Biochemist: The target is bacterial aspartate 1-decarboxylase: MTISMLQSKIHRATVTDANLNYVGSITIDEELIKKAGMLEFQKVDILDINNGERFSTYIIKGKKGEICLNGAAARKVCIGDLVIIVSYAQMSTDEALNFKPKIVHVNSKNEALE

The starting antibody Fv, numbered sequentially along each chain, is: VH: EVQLVESGGGLVQPGGSLRLSCAASEFTISKYKMSWVRQAPGKGLEWVSVIDNLGNTKYADSVKGRFTISRDNSKNTLYLQMNSLRAEDTGVYYCAREFARYFEYWGQGTLVTVSS VL: DIQMTQSPSSLSASVGDRVTITCQASQDVEYDLNWYQQKPGKAPKLLIFDASERQTGVPSRFSASGSGTDFTFTISSLQPEDIATYYCHQNDGYRATFGQGTRLEIK

Structure prediction before any mutation:
Amino acid sequence: MTISMLQSKIHRATVTDANLNYVGSITIDEELIKKAGMLEFQKVDILDINNGERFSTYIIKGKKGEICLNGAAARKVCIGDLVIIVSYAQMSTDEALNFKPKIVHVNSKNEALE
Amino acid sequence: EVQLVESGGGLVQPGGSLRLSCAASEFTISKYKMSWVRQAPGKGLEWVSVIDNLGNTKYADSVKGRFTISRDNSKNTLYLQMNSLRAEDTGVYYCAREFARYFEYWGQGTLVTVSS
Amino acid sequence: DIQMTQSPSSLSASVGDRVTITCQASQDVEYDLNWYQQKPGKAPKLLIFDASERQTGVPSRFSASGSGTDFTFTISSLQPEDIATYYCHQNDGYRATFGQGTRLEIK
Repeated sequence: MTISMLQSKIHRATVTDANLNYVGSITIDEELIKKAGMLEFQKVDILDINNGERFSTYIIKGKKGEICLNGAAARKVCIGDLVIIVSYAQMSTDEALNFKPKIVHVNSKNEALE
Repeated sequence: EVQLVESGGGLVQPGGSLRLSCAASEFTISKYKMSWVRQAPGKGLEWVSVIDNLGNTKYADSVKGRFTISRDNSKNTLYLQMNSLRAEDTGVYYCAREFARYFEYWGQGTLVTVSS
Repeated sequence: DIQMTQSPSSLSASVGDRVTITCQASQDVEYDLNWYQQKPGKAPKLLIFDASERQTGVPSRFSASGSGTDFTFTISSLQPEDIATYYCHQNDGYRATFGQGTRLEIK
């Protein structure tokens, strides 16, 4: 039996830009992607702490500090909003028993904390 | 330079109405959360209201039901409609642009005086 | 609403003194606490965000610390130009509250 488990999250990242005219995606600082164990093009859920919106998109690699919502997702956020970026993984219940999700905390400049 | 310029302040009698404006330049107002913050003479800062890009609004309890925050994206301008004004609404009204959880840029303020 | 209580309400100190201002939140605000300086006749200016992060261009004599409900703001060596009122501020993403302010004067 497989279940969906929290794989990782980037907690309270700050939206740095919102581009309506780009292909739908979220651009994320490449170093944050690596620290969270996420991959480019991976599906993630975005939870906007400020307005309560929840939606899905996929990751594009970005520059240092960059958290940019592209396409239709840009309509759901303000620049400066705090978001939670979460990924889920399918795994067996046996795998899930010992699985530990990766949690990356960041400051308002989207720099990883220890 | 990001600029925020408030206008529309003045003298008004209790129970009256006034509409404040905040003209924004060098950024698109609808992409940011925008707030009004006021300061009574000789007193501290009091947050008044916020509006986000989706049109969601929140108000301080002291002004809820009397004040309405809004914006006109074609004019890149934030508004505060103030109805049923009271003496305690007297003060300088600032508009501010929010980033993360802090107010990054402030206007210079416009004075509202409510007295008979 | 979250109440923000600053201490002291006013303070008089000499140039070179170490100045400390405290701010207490009525409930846990984690690190979502900011400090502003307001000089007479001027708009407030952001000094510290995220409880302890100094804004660009703010002199290193300004520092702050704390988390949860108890926060401290410090000027390590007071300068004449630091005469101002200082405010703490919390923001939960929609509703914001300020401390009542601390008026700082030079003896």

Structural biologist: All the structures and binding effects we discuss are computed, not measured.

Biochemist: Heavy Lys33, in CDR-H1, rests against target Cys78. Does K33R damage the interface?

Structural biologist: No, predicted binding benefits, and this mutant becomes the parent sequence. Arg33 keeps the Cys78 contact, forms a salt bridge with target Asp81, and hydrogen-bonds to target Asn50 and the Gly80 backbone. Its broad guanidinium group probably reaches more partners than lysine's single amine.

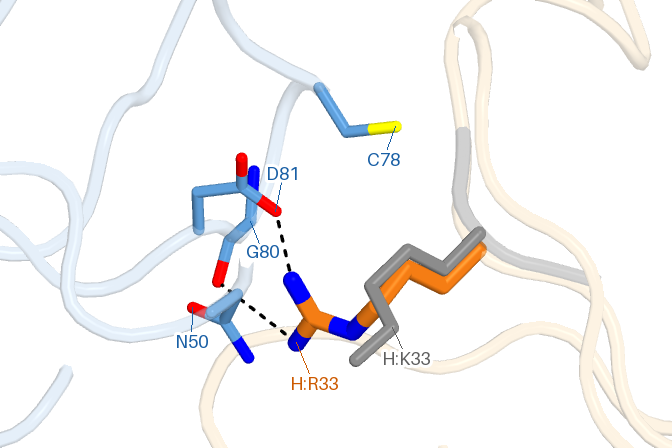
Heavy K33R beside target Asn50, Cys78, Gly80 and Asp81, with the old side chain gray, the new one orange and the target blue. Each close-up shows one of several predicted models, with close polar atoms joined by dashes; the text goes by what most predictions agree on, which may be fewer bonds.

Biochemist: Light Asp32, in CDR-L1, forms a salt bridge with target Arg12. Does D32R increase binding, decrease it or leave it unchanged?

Structural biologist: Essentially unchanged in the prediction, so the parent stays. Arg32 lies near the like charge of Arg12 and touches target Leu82, while heavy Arg33 loses its bonds to Gly80 and Asp81. The contacts don't readily explain why this costs so little.

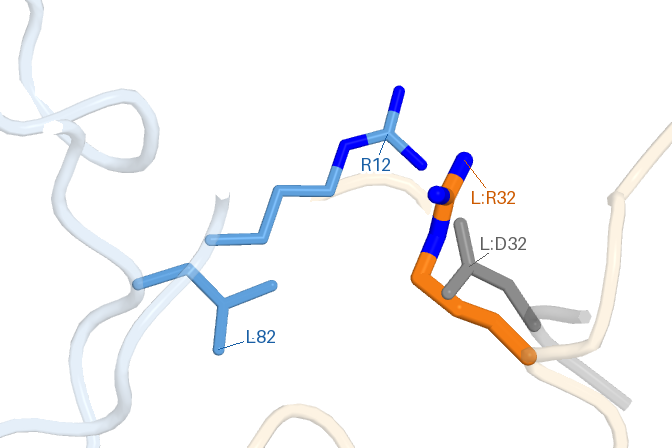
Light D32R with target Arg12 and Leu82.

Biochemist: In CDR-H2, heavy Asn53 hydrogen-bonds to the backbone of target Arg75 and Val77 and touches Cys78. Heavy Leu54 touches target Asn51. Is N53W with L54V an improvement?

Structural biologist: No, it's a large predicted step backward, with no reliable placement of the antibody. Tryptophan may be too bulky against that backbone, though the valine could contribute.

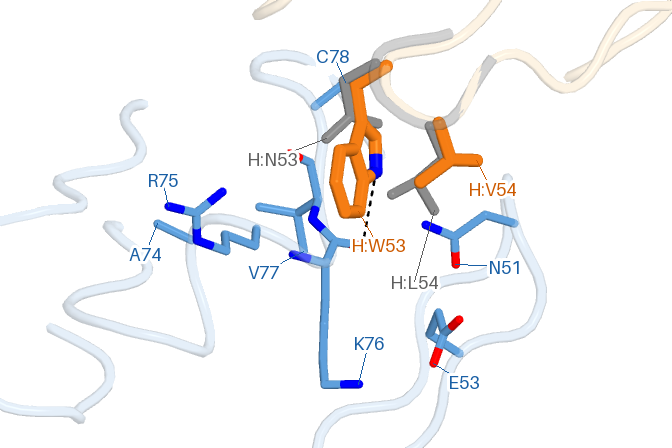
Heavy N53W and L54V with target Asn51, Glu53 and Ala74 through Cys78.

Biochemist: Heavy Arg101, in CDR-H3, touches target Leu82 and sits near Arg12. Light Tyr94, in CDR-L3, has no lasting target contact. What would you expect from heavy R101D with light Y94N?

Structural biologist: Probably stronger binding, and both changes enter the parent sequence. Neither new residue holds a steady contact with the target. Relief of repulsion from Arg12 is plausible, but I can't divide the credit between the changes.

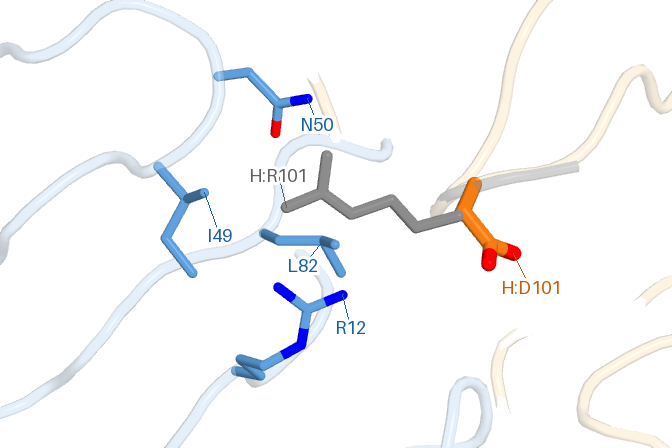
Heavy R101D with target Arg12, Ile49, Asn50 and Leu82.

Biochemist: Back to heavy Asn53 and its bonds to the target backbone. True or false: N53H alone favors binding.

Structural biologist: False; it's predicted to disfavor binding, so it is dropped. His53 keeps those bonds and adds contact with target Lys76 and Val77. The contacts don't explain the loss, though the larger ring may fit less comfortably.

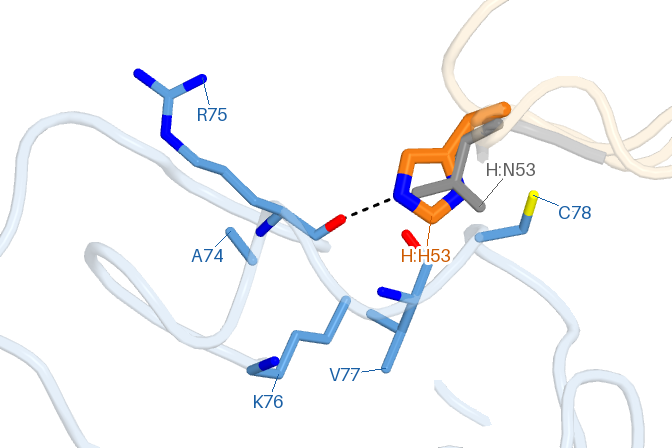
Heavy N53H with target Ala74 through Cys78.

Biochemist: Light Asp50, in CDR-L2, hydrogen-bonds to both the side chain and backbone of target Ser108. Should D50P be avoided?

Structural biologist: Yes, predicted binding drops. Pro50 bonds to Ser108 only through its own backbone. The salt bridge from light Glu53 to target Lys109 also goes, as does heavy Arg33's bond to Gly80. The carboxylate probably helps anchor this loop.

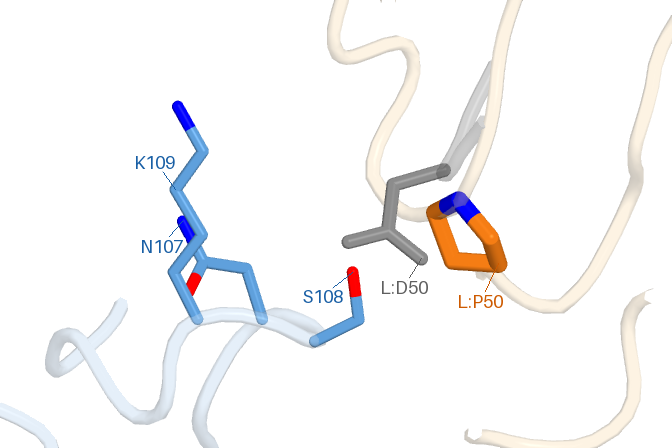
Light D50P with target Asn107, Ser108 and Lys109.

Biochemist: In the parent, heavy Leu54 lies against target Glu53, and heavy Asn53 still holds the target backbone. Does N53H with L54R harm the interface?

Structural biologist: Yes, predicted binding suffers, and the parent stands. His53 keeps the backbone bonds. Arg54 forms a salt bridge with target Glu53 but also approaches positive Lys76, which may offset it. Histidine is unfavorable alone, so all I can say is that arginine doesn't rescue it.

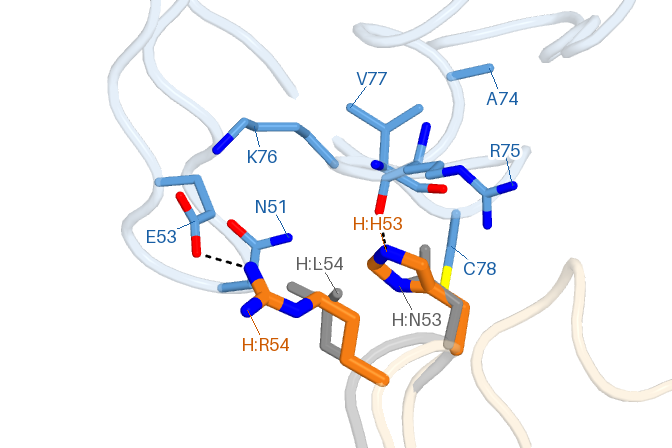
Heavy N53H and L54R with target Asn51, Glu53 and Ala74 through Cys78.

Biochemist: Heavy Arg33 engages target Asn50, Cys78, Gly80 and Asp81, and light Asp32 pairs with target Arg12. How would you classify binding after heavy R33L with light D32E?

Structural biologist: Greatly decreased in the prediction, so neither is kept. Glu32 preserves the Arg12 salt bridge. Leu33 still touches Asn50 and Cys78 but cannot bond to Gly80 or Asp81, making it the likelier cause.

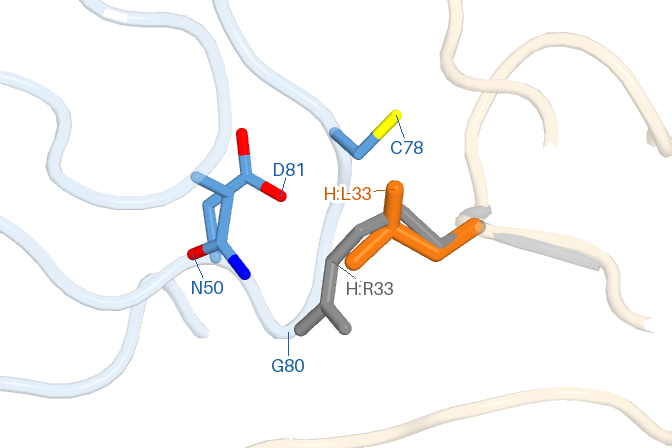
Heavy R33L with target Asn50, Cys78, Gly80 and Asp81.

Biochemist: Heavy Lys31 rests on target Ile79, and their backbones share a hydrogen bond. Heavy Ala100 has a similar backbone bond with target Gly80. Does K31E with A100L improve on the parent?

Structural biologist: No, predicted binding is far worse, and no dependable arrangement emerges. Leucine may crowd the close approach to Gly80, or the reversed charge at 31 may be unwelcome.

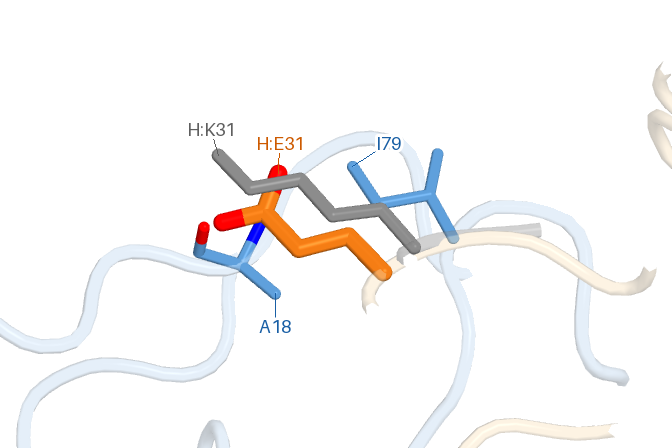
Heavy K31E with target Ala18 and Ile79.

Biochemist: Take heavy Lys31, on target Ile79, and heavy Arg33, bonded to target Gly80 and Asp81. What should K31R with R33N do to binding?

Structural biologist: Probably weaken it, so the parent remains. Arg31 preserves the Ile79 contacts. Asn33 touches Cys78 and hydrogen-bonds to Asp81, but loses the salt bridge and the Asn50 and Gly80 contacts. A short, neutral side chain seems a poor substitute.

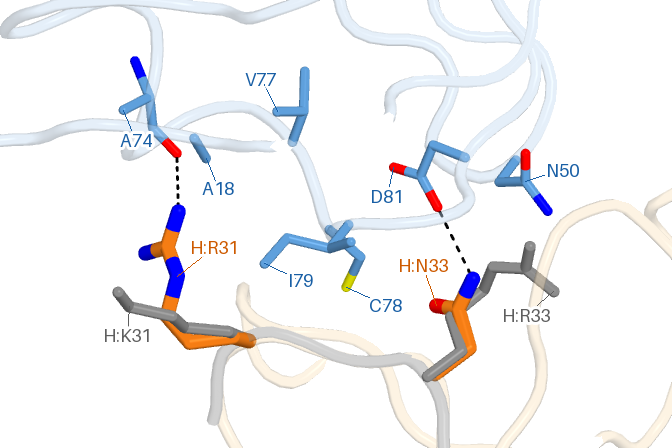
Heavy K31R and R33N with target Ala18, Asn50, Cys78, Ile79 and Asp81.

Biochemist: Starting from those same parent contacts, true or false: heavy K31R with R33I favors binding.

Structural biologist: False; the prediction is weaker binding, and both are dropped. Arg31 holds Ile79 and adds a hydrogen bond to the target Ala18 backbone. Ile33 touches Asn50 and Cys78 without polar bonds. This again points to losing Arg33, although K31R's own effect is unresolved.

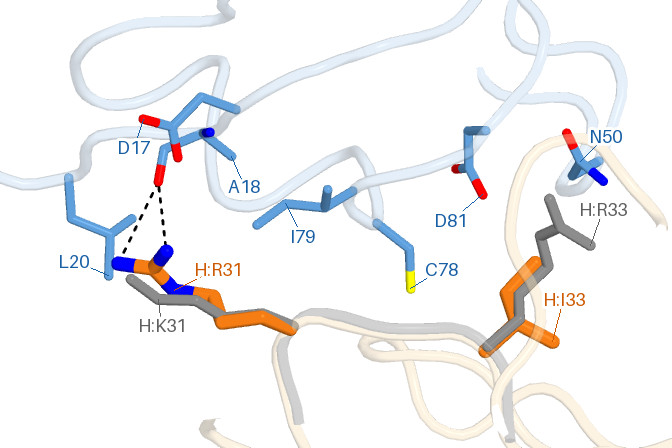
Heavy K31R and R33I with target Ala18, Asn50, Cys78, Ile79 and Asp81.

Biochemist: Return to light Asp50, hydrogen-bonded to target Ser108. Should we steer clear of D50Q?

Structural biologist: Yes, predicted binding falls sharply. Gln50 only grazes Ser108. Heavy Lys31 gains bonds to target Asp17 and Ala18, but heavy Arg33 loses Asn50 and Gly80, and light Phe49 leaves target Lys109. As with proline, losing the short carboxylate seems to unsettle both chains.

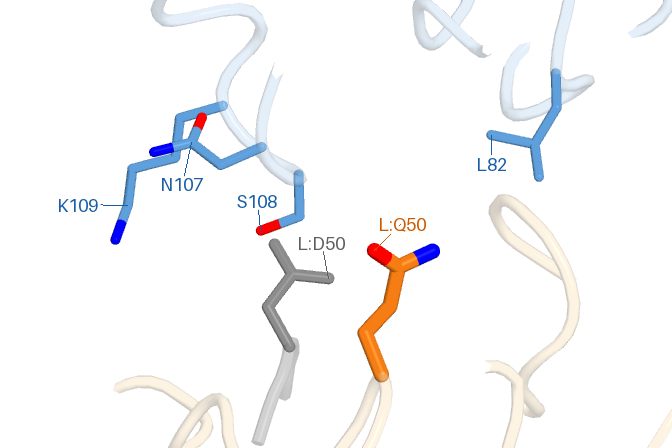
Light D50Q with target Leu82, Asn107, Ser108 and Lys109.

Biochemist: Heavy Asn53 bonds to the backbone of target Arg75 and Val77, while heavy Tyr102, in CDR-H3, brushes target Ser108. Does N53A with Y102R damage the interface?

Structural biologist: No, predicted binding roughly holds, though the parent is retained. Ala53 gives up the backbone bonds and makes only faint contact with Val77 and Cys78, while Arg102 hydrogen-bonds to Ser108. The changes may offset each other, or small size may matter more at 53 than those bonds.

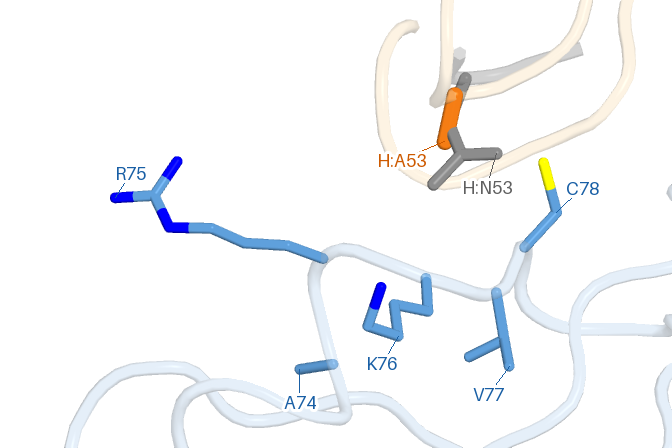
Heavy N53A with target Ala74 through Cys78.

Biochemist: Heavy Lys31 and Ala100 make the backbone bonds to target Ile79 and Gly80. With K31Y and A100Y, does binding rise, fall or stay level?

Structural biologist: It falls steeply in the prediction, with no trustworthy complex, so neither is kept. Both mutants that enlarge Ala100 behave this way, which suggests crowding, but both also replace Lys31.

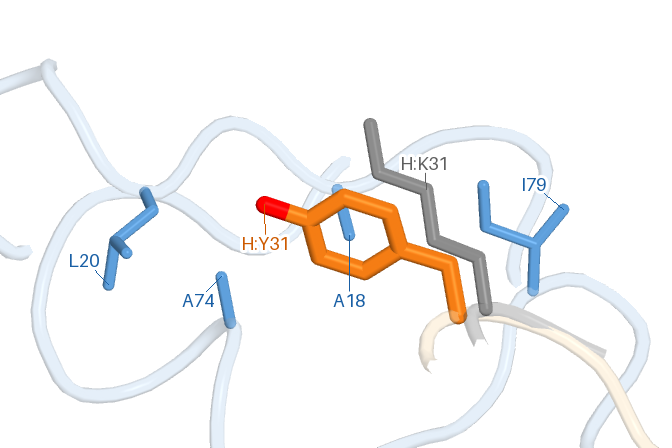
Heavy K31Y with target Ala18, Leu20, Ala74 and Ile79.

Biochemist: Light Asp32 forms a salt bridge with target Arg12, and light Glu53, in CDR-L2, forms one with target Lys109. Is D32R with E53L better than the parent?

Structural biologist: Yes, a predicted improvement, and it becomes the parent sequence. Both salt bridges go. Arg32 lies against Arg12 despite their like charges, and Leu53 packs against target Asn107. Exposed salt bridges often contribute little, so packing may be a good trade. D32R alone is neutral in an earlier parent, which hints at leucine, but the background differs.

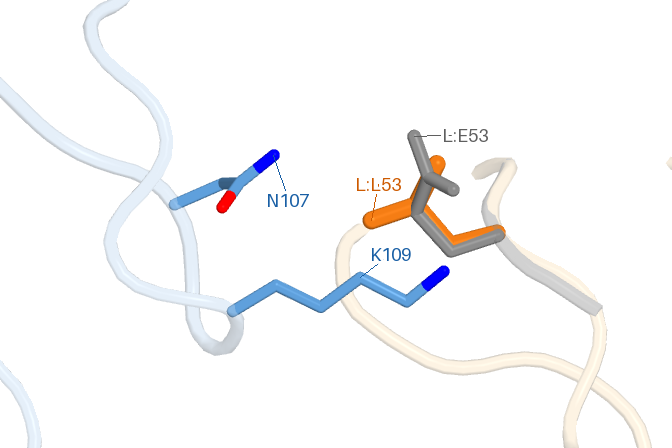
Light E53L with target Asn107 and Lys109.

Biochemist: Heavy Tyr32, in CDR-H1, lies against target Ile79. What do you expect of Y32L?

Structural biologist: Much weaker predicted binding, so tyrosine stays. Leu32 still touches Ile79, so the contacts leave the loss unexplained. The flat ring may fit better or support the loop's shape.

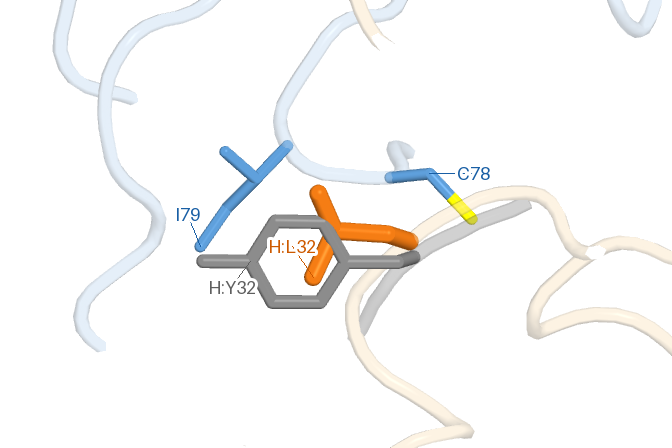
Heavy Y32L with target Cys78 and Ile79.

Biochemist: Which design comes out best overall?

Structural biologist: The one carrying heavy K33R and R101D with light D32R, E53L and Y94N. Its interface is confidently modelled, and its predicted binding is far better than the start's.

Its sequence is: VH: EVQLVESGGGLVQPGGSLRLSCAASEFTISKYRMSWVRQAPGKGLEWVSVIDNLGNTKYADSVKGRFTISRDNSKNTLYLQMNSLRAEDTGVYYCAREFADYFEYWGQGTLVTVSS VL: DIQMTQSPSSLSASVGDRVTITCQASQDVEYRLNWYQQKPGKAPKLLIFDASLRQTGVPSRFSASGSGTDFTFTISSLQPEDIATYYCHQNDGNRATFGQGTRLEIK

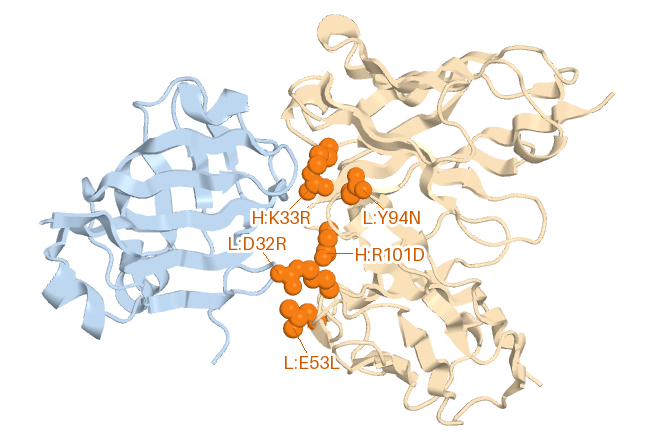
The whole final complex, with the target pale blue, the binder pale orange and side chains that differ from the start as orange spheres.

Biochemist: What does this target want from a binder?

Structural biologist: The predictions favor a close fit along target Cys78 to Asp81. Heavy 33 does best as arginine, reaching Gly80 and Asp81, and heavy 32 as tyrosine against Ile79. Heavy Lys31 and a small Ala100 supply backbone bonds, while heavy Phe99, never varied, covers target Thr14, Ile79 and Gly80. Heavy 53 favors a compact residue such as asparagine.

On the light chain, the predictions favor Asp50 bonded to target Ser108, with Phe49 packed alongside. Light Leu53 and Arg32, and heavy Asp101, belong to favorable pairs of changes, and the salt bridges to target Arg12 and Lys109 appear dispensable. The predictions argue against rings at heavy 53, leucine at heavy 32, replacing heavy Arg33 or light Asp50, and enlarging heavy Ala100 while replacing Lys31.